Q: What is the target?

A: It is a polymer-forming cytoskeletal protein from Eubacteriales, possibly a single domain of it. Its site spans strands and loops, with aromatic F56 and W106, aliphatic I70, I85 and V87, and acidic D54, D73, D90 and D107, in sequence order.

Q: The target sequence is: MNNEKRFECDVVVMPGAELDTDICITGNVYMEKGSNANGYDIDVGESFFANHADFFNVHAGEDFSITRSIGNDVRVEGDVILKDICVLGDVFANGNVSISPNSSVWDVSAMGTVEVQVDVHAQNIMALEKIFKDVKSDAKKLQSKQVEFYLSVS

The starting design, a 75-residue helical minibinder, is: MKTPDEIVEEVLLELAQGEPGRAARFIFERRERGDSQEAIRAAARSDEDNPGLYPAIYAARREMIRRVRERLDAQ

This is the structural model for those sequences.
């Protein structure tokens, strides 16, 4: 274990605030607009939320829902929802993953379903149950029990 | 206006030409061939000819995030 701070509550990273260490939180984390994990890792016992925030690696024990945020690698025991243009590295979900239009990710892996909306760029996508992908998004490899393509209007 | 992926690629190329350029080149080349970030980290960890590459990858990823944010916000 590195230098880290532990909290047994929910944590809000206030607008413009920056982390100065790794953190491990038993509750939920909310990263407000302009907040920055400053390259530190975040371990969340429950769910992780971010709005126009920058983070690095995140592990969430429940769900992960971000909007207009940039991060690195993400491991989530529940579902991952990316909204309004997100940039991530590798994404793993024990549930489902939904990737909003114009987002950029590397590898995506889900035990459920992966939905890939229009103009998304990804490397490898694996979904145990189903990949549901807009024809106008880009991925180098798709692997799933079912792969379904659709065409949205945006 | 550039897509987020175009920005990511542009930033990686810029880092590859600067310091620490070796780590960024390592990342860029493997991204192009489809390697996951985990595979990239594993390859860097095992590269006995390039000690220090592994920690430099994290530094390169942190700088990439900073620059991508800057450019996305400027658009």
């Amino acid at each position: 274990m590195n230098n880290e701070k532990r909290f047994e509550c929910d944590v809000v990273v206030m607008p413009g605030a920056e982390l100065d260490t790794d953190i491990c939180i038993t509750g939920n984390v909310y990263m407000e607009k302009g907040s920055n994990a400053n390259g530190y890792d975040i371990d969340v016992g429950e769910s992780f939320f971010a709005n126009h925030a920058d983070f690095f690696n995140v592990h969430a024990g429940e769900d992960f829902s971000i909007t207009r945020s940039i991060g690195n690698d993400v491991r989530v025991e529940g579902d991952v929802i990316l909204k309004d243009i997100c940039v991530l590295g590798d994404v793993f979900a024990n549930g489902n993953v939904s990737i909003s239009p114009n987002s950029s990710v590397w590898d995506v892996s889900a035990m459920g379903t992966v939905e890939v909306q229009v103009d998304v760029h990804a490397q490898n996508i694996m979904a145990l149950e189903k990949i549901f992908k807009d024809v106008k998004s880009d991925a180098k490899k798709l692997q799933s029990k079912q792969v379904e393509f659709y065409l949205s209007v945006s | 206006m550039k897509t987020p992926d175009e920005i990511v690629e542009e930033v990686l190329l810029e880092l590859a030409q600067g310091e620490p350029g070796r780590a960024a080149r390592f990342i860029f080349e493997r991204r192009e061939r489809g390697d996951s970030q985990e595979a990239i980290r594993a390859a860097a960890r095992s590269d006995e000819d390039n000690p220090g590459l592994y920690p430099a990858i994290y530094a390169a990823r942190r700088e990439m995030i900073r620059r991508v944010r800057e450019r996305l916000d400027a658009q």

How are edits to the binder judged?

A: Each trial is compared with the incumbent, the best design so far. All structures, and every verdict on binding, are computed rather than measured.

Q: Trial 1 is E19P+Q37N. Loop residue E19 has no lasting target contact; Q37, in helix 3, hydrogen-bonds to target N72 and D90 and lies against target D73 and W106. How does predicted affinity change?

A: It rises, and both edits are kept. N37 hydrogen-bonds to target D73 and D90 and stays against W106. The shorter amide may fit these acids better, though P19, still without a partner, could help by stiffening its loop.

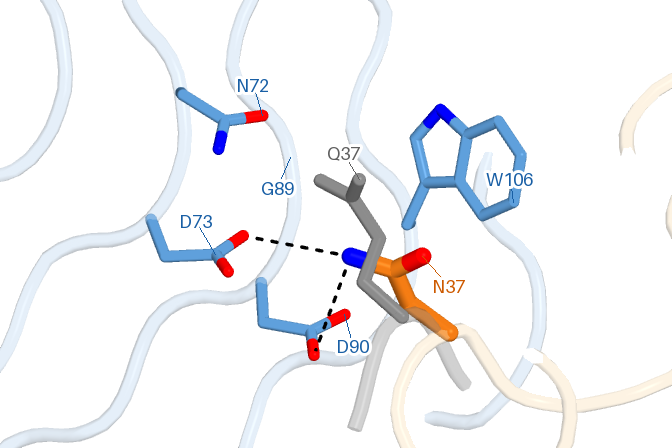
Q37N beside target N72, D73, D90 and W106, with the old side chain gray, the new one orange and target residues blue. Only one of the repeated predictions is pictured each time, with dashes for its possible hydrogen bonds; the text follows the consensus of the predictions, so the two can differ.

Q: Trial 2 is I57V+M64R, both in helix 4, where neither residue steadily touches the target. How does it compare with the incumbent?

A: It is predicted to fall far short, with no reliable binding pose. The contacts offer no explanation, and neither edit can be singled out.

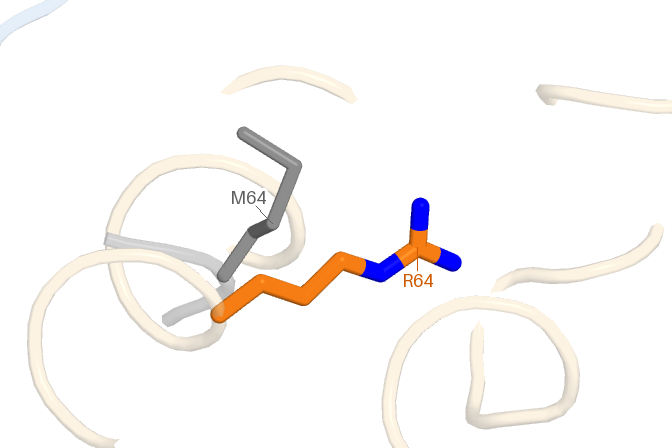
M64R laid onto the earlier pose, with no target residue near enough to draw.

Q: Trial 3 is D5E+L72T. D5, in helix 1, rests on target H121; L72, in helix 4, rests on target I70. Does predicted binding drop?

A: Yes, steeply, and the binder cannot be confidently placed. Small, polar threonine may cover I70 poorly, but E5 could also be responsible.

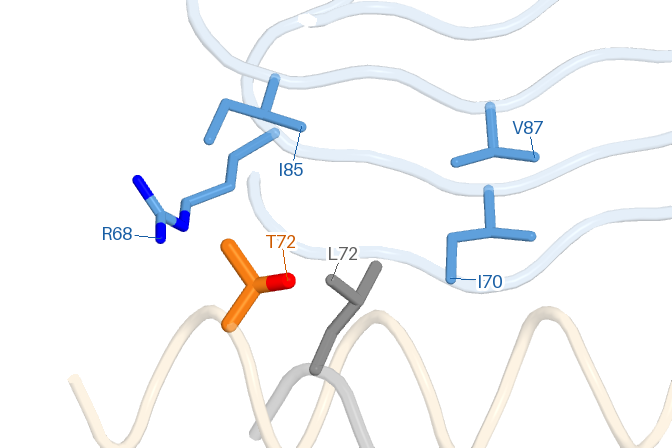
L72T near target I70, I85 and V87.

Q: Trial 4 is R69P+L72I. L72 contacts target I70. R69, also in helix 4, forms a salt bridge with target D54, hydrogen-bonds to H52 and the R68 backbone, and lies along I70. What happens to predicted affinity?

A: It falls sharply, leaving no dependable pose. Proline is the likelier cause, since it removes arginine's polar network and tends to break helices.

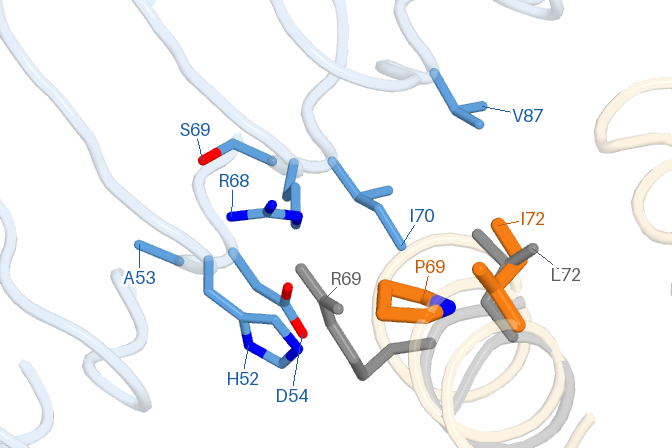
R69P+L72I laid onto the earlier pose, near target H52, D54 and I70.

Q: Trial 5 is S36Y+R69P. Loop residue S36 grazes target D107 and N124, while R69 holds its network around target D54. How does it compare?

A: It is predicted to trail the incumbent badly, again without a trustworthy pose. The recurrence points toward P69, although Y36 is not tested alone.

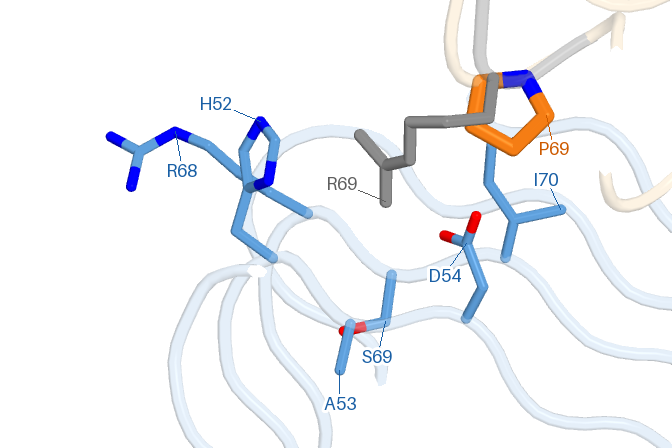
R69P laid onto the earlier pose, near target H52, D54 and R68.

Q: Trial 6 is D5H+R61L+M64R. D5 touches target H121, and M64 has no steady partner. R61, in helix 4, lies across target F56 and W106 and hydrogen-bonds to N72. Does predicted binding drop?

A: No, it climbs greatly, and all three edits carry forward. H5 stays against H121, L61 contacts both aromatic rings, and R64 reaches W106. Binder V8 gains target V87, and binder R31 forms salt bridges with target D90 and D107, while binder I27 loses its packing on W106.

Leucine plausibly suits the aromatic patch, and removing an acid may help against this acidic target, but no edit earns the credit alone. R64 also appears in trial 2, so it is evidently tolerated in some settings.

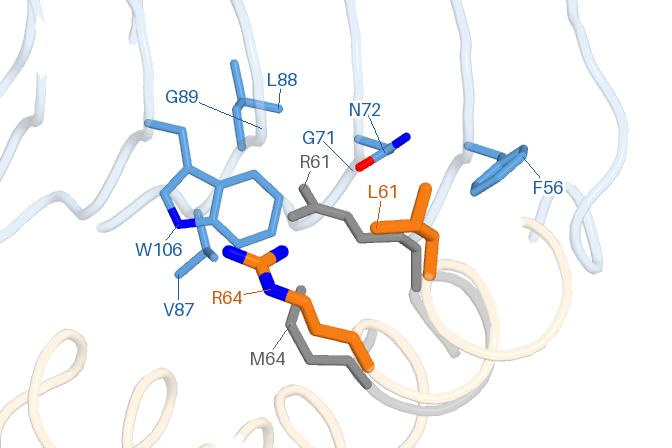
R61L+M64R beside target F56, N72 and W106.

Q: Trial 7 is H5E+N37Q. H5 rests on target H121, and N37 hydrogen-bonds to target D73 and D90. How does predicted affinity respond?

A: It falls a long way. E5 gains a hydrogen bond to target S104, and Q37 bonds to target N72 instead of D73. Binder R31 loses its salt bridges and binder V8 leaves target V87. Those losses may outweigh the new bonds, though either edit could cause them.

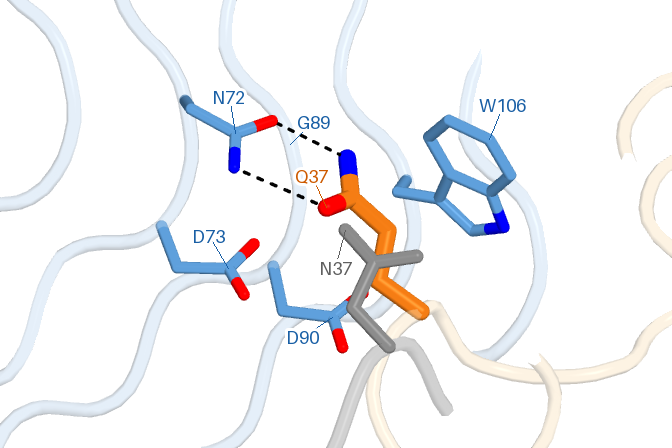
N37Q among target N72, D73, D90 and W106.

Q: Trial 8 is I27E+L61D. I27, in helix 2, only brushes target W106, while L61 lies on both F56 and W106. How does it stand against the incumbent?

A: It is predicted to be much weaker. E27 has no steady partner, D61 keeps only F56, and the binder's R31 salt bridges and V8 contact disappear. A short carboxylate probably covers aromatic rings poorly, and both added acids may be repelled by the target's aspartates.

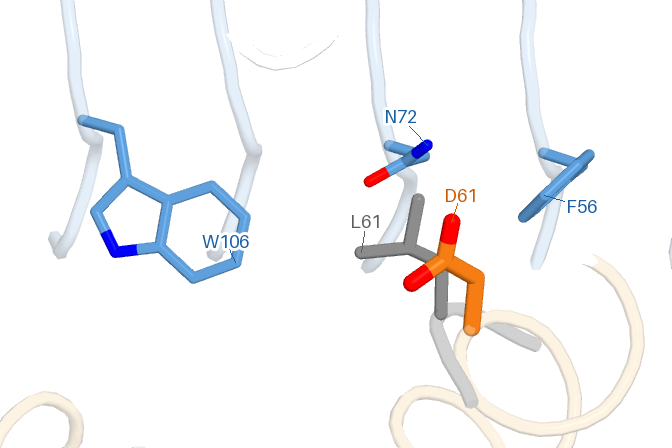
L61D near target F56, N72 and W106.

Q: Trial 9 is F28Q+Y58N. F28, in helix 2, has no steady target contact; Y58, in helix 4, leans on target F56. Does predicted binding drop?

A: No, it climbs, and both edits join the incumbent. Q28 still has no partner, N58 only skims F56, and binder H5 gains a hydrogen bond to target H121. These contacts hardly explain the gain, but they suggest that position 58 needs no ring.

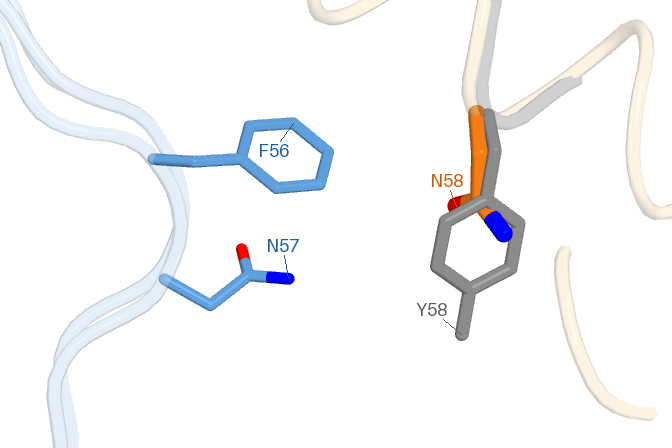
Y58N beside target F56 and N57.

Q: Trial 10 is L61F+L72I. L61 covers target F56 and W106, and L72 meets target I70. What is the change in predicted affinity?

A: It holds about steady, so the incumbent stays. F61 keeps both rings and adds target N72, while I72 only lightly touches target I70 and V87. Both positions seem to accept another hydrophobic residue, which strengthens the case against P69 in trial 4.

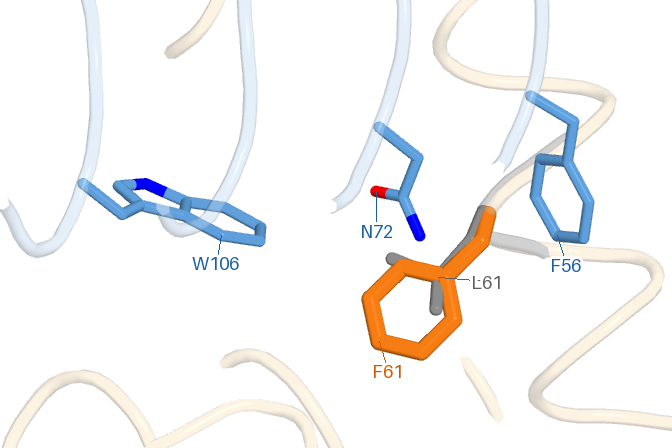
L61F beside target F56, N72 and W106.

Q: Trial 11 is H5F+R69L. H5 hydrogen-bonds to target H121; R69 bonds to target H52, D54 and the backbone of A53 and R68. How does it compare?

A: It is predicted to fall far short, with no credible pose. Leucine suits helices, so the loss of arginine's charge and hydrogen bonds may be damaging in itself. F5 could contribute too.

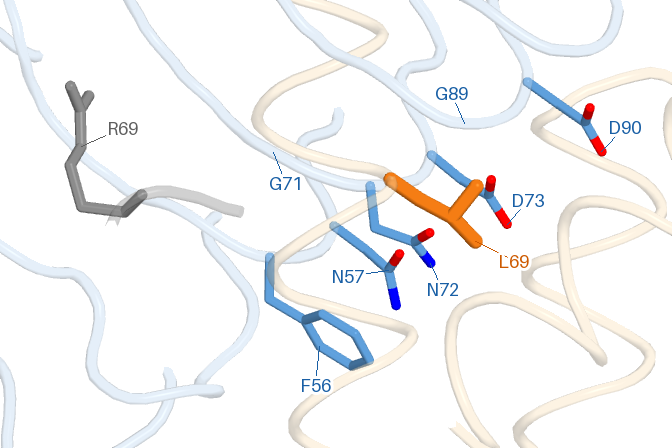
R69L laid onto the earlier pose, with target F56, N72 and D90 among the residues drawn.

Q: Trial 12 is H5L+D73Y. H5 bonds to target H121, and the binder's D73, in helix 4, hydrogen-bonds to target H52. Does predicted binding drop?

A: Yes, it drops. L5 touches H121 without a hydrogen bond. Y73 lies against target R68, I70 and I85 and bonds to nearby backbone, but binder R69 loses its packing on H52 and its bond to the R68 backbone. Tyrosine may be crowding that arginine.

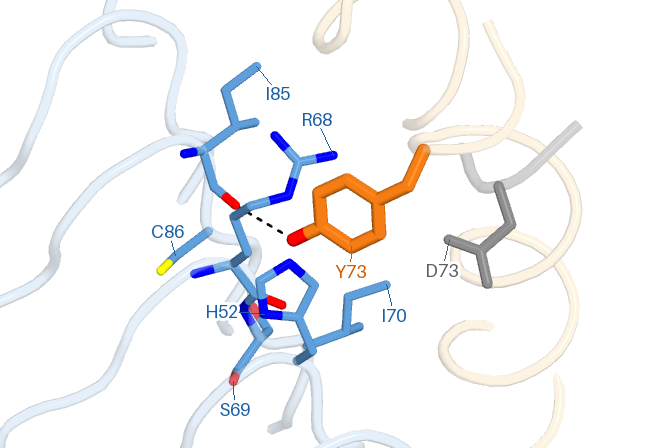
D73Y near target H52, R68, I70 and I85.

Q: Trial 13 is N58F+R69W. N58 skims target F56, and R69 pairs with target D54 and H52. How does predicted affinity change?

A: It falls heavily, and no convincing pose emerges. Tryptophan offers bulk but cannot form the salt bridge. Every replacement of R69 so far loses the pose, which implicates that position, though each comes with a second edit.

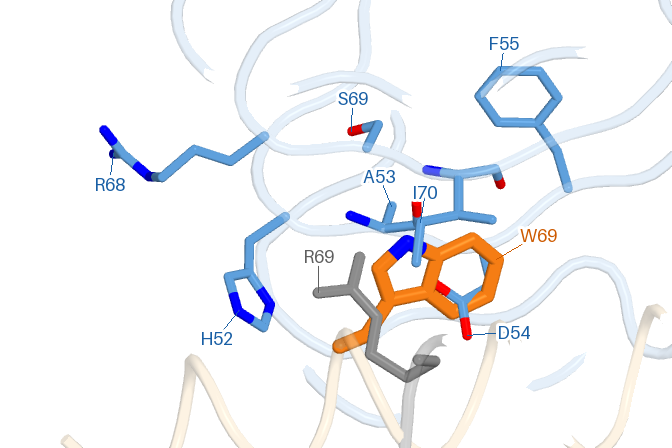
R69W laid onto the earlier pose, near target H52, D54 and I70.

Q: Trial 14 is H5T+D73Y, again replacing the partners of target H121 and H52. How does it compare with the incumbent?

A: It is predicted to fall short. T5 touches H121 without bonding, and Y73 settles much as before. Binder R69 again loses its bond to the target's R68 backbone, and binder L72 moves from target I70 to I85. Tyrosine's extra contacts apparently do not compensate, but both tyrosine variants also give up H5.

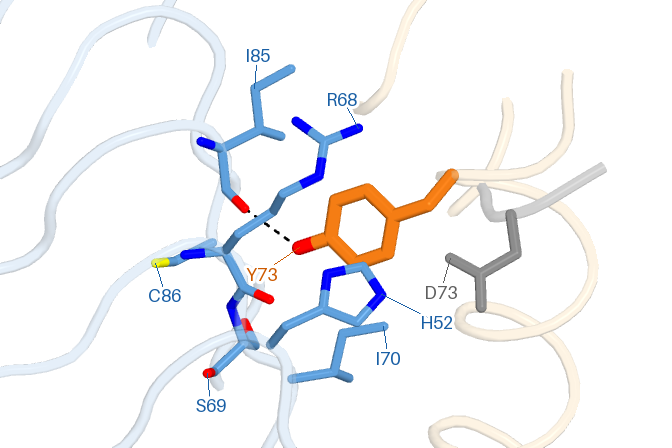
D73Y beside target H52, R68, S69 and I85.

Q: Trial 15 is N37Q+N58Y+L61R, restoring three starting residues. N37 bonds to target D73 and D90, N58 brushes F56, and L61 covers F56 and W106. Does predicted binding drop?

A: Yes, by a large margin, and the binder shifts position. Q37 loses steady contact, Y58 moves to target D22, G39 and Y40, and R61 leaves W106 and forms a salt bridge with target D41. Binder R31 loses target W106, D107 and Q123. The replaced residues probably help seat the binder as a group.

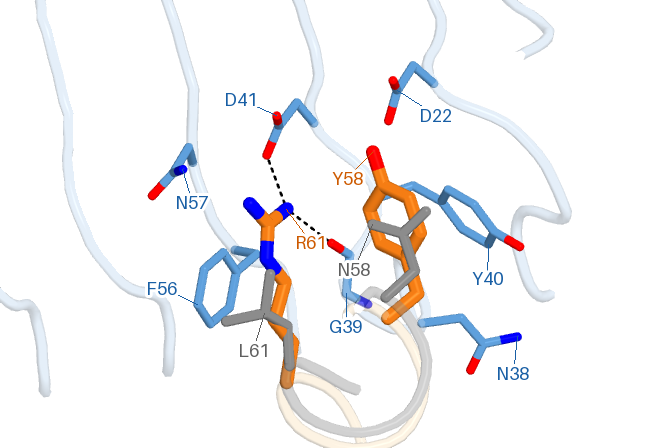
L61R+N58Y, with the old binder laid onto the new pose, near target D22, Y40, D41 and F56.

Q: Trial 16 is R41H+I65K. R41, in helix 3, forms a salt bridge with target D73; I65, in helix 4, nestles against target D54, F56, I70 and G71. What happens to predicted affinity?

A: It falls sharply. H41 has no steady partner, and K65 turns to target N36, N38 and F55. Binder R69 and D73 also lose contacts with target H52. Histidine is probably too short and too weakly charged for the bridge, while lysine seems ill suited to isoleucine's largely nonpolar seat.

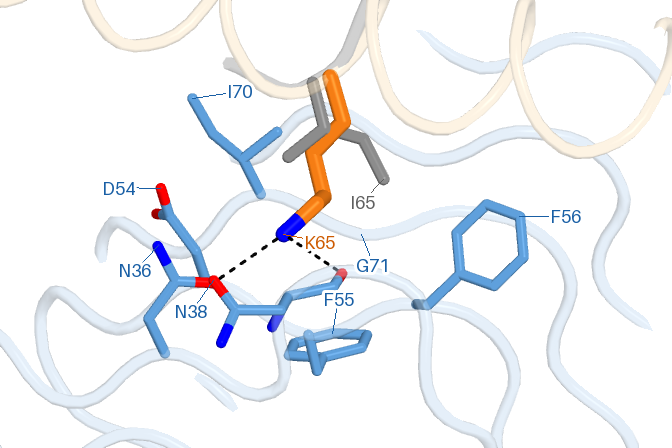
I65K with target N36, N38, F55, F56 and I70.

Q: Trial 17 is P4A+H5Q+E32K. P4, in helix 1, touches target I85, H5 bonds to H121, and E32, in helix 2, grazes K140. How does it compare?

A: It is predicted to match the incumbent closely and is not adopted. A4 moves to target N102, Q5 hydrogen-bonds to S104 while touching H121, and K32 still just grazes K140. These positions appear accommodating, and a neutral polar residue can seemingly stand in for H5.

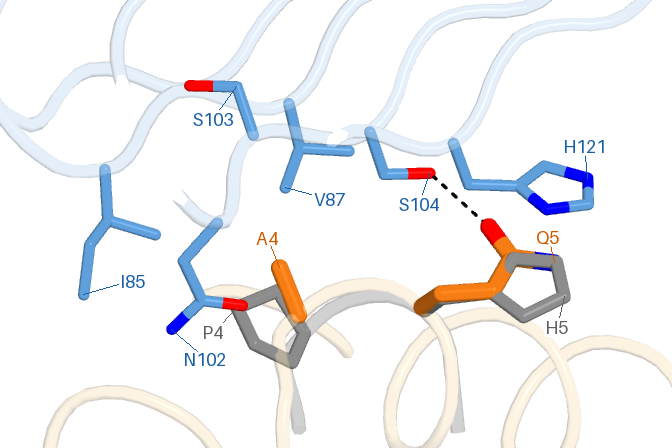
P4A+H5Q near target I85, N102, S104 and H121.

Q: Trial 18 is P4L+I65A. P4 meets target I85, and I65 sits against target D54, F56, I70 and G71. Does predicted binding drop?

A: Yes, it drops. L4 spreads over target I85, V87, S103 and S104, but A65 scarcely reaches I70 and G71, and binder D73 loses its bond to target H52. The gap left by alanine probably costs more than leucine adds.

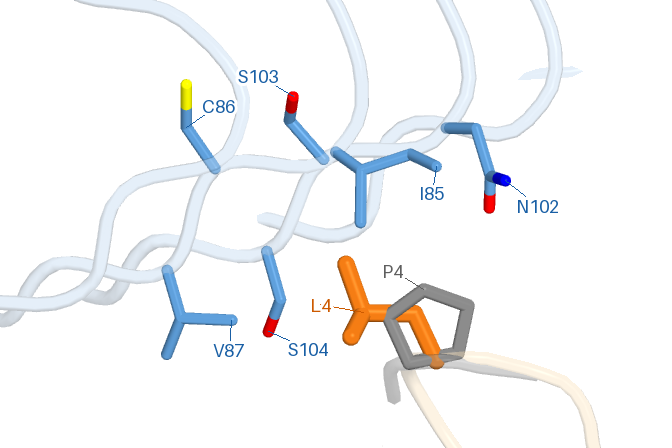
P4L beside target I85, V87, S103 and S104.

Q: Which design is best overall?

A: The incumbent from trial 9, carrying D5H+E19P+F28Q+Q37N+Y58N+R61L+M64R. It is predicted to bind far better than the start, with a confidently modelled interface. Its sequence is: MKTPHEIVEEVLLELAQGPPGRAARFIQERRERGDSNEAIRAAARSDEDNPGLYPAINAALRERIRRVRERLDAQ

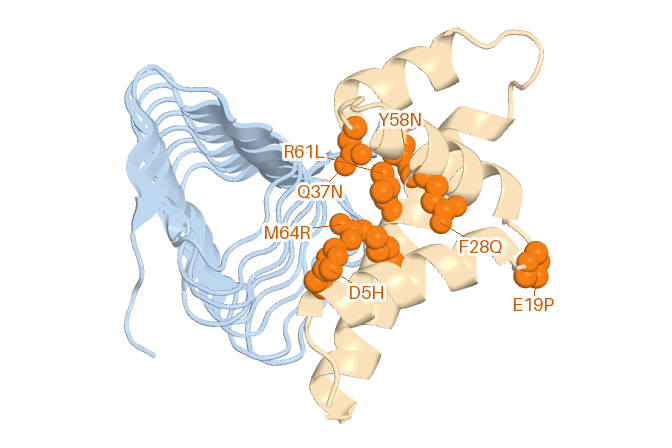
The final complex, with the target pale blue, the binder pale orange and side chains that differ from the start as orange spheres.

Q: What does this target want from a binder?

A: The predictions favor a hydrophobic helix 4 face flanked by polar anchors. That means leucine or phenylalanine at binder position 61 over target F56 and W106, isoleucine at 65 against F56 and I70, and leucine or isoleucine at 72 near I70, with binder R64 adding contact on W106.

They favor matching the target's acids: binder R69 with D54, R41 with target D73, R31 with D90 and D107, and the short amide N37 with target D73 and D90. Position 5 does best with histidine or glutamine beside target H121.

They disfavor replacing R69, placing a charge at 61 or 65, shrinking 65, lengthening N37, or putting an acid at 5 or tyrosine at binder position 73. Since edits always come in combination, each preference is an inference, but preserving the central contacts consistently looks better than adding new ones at the rim.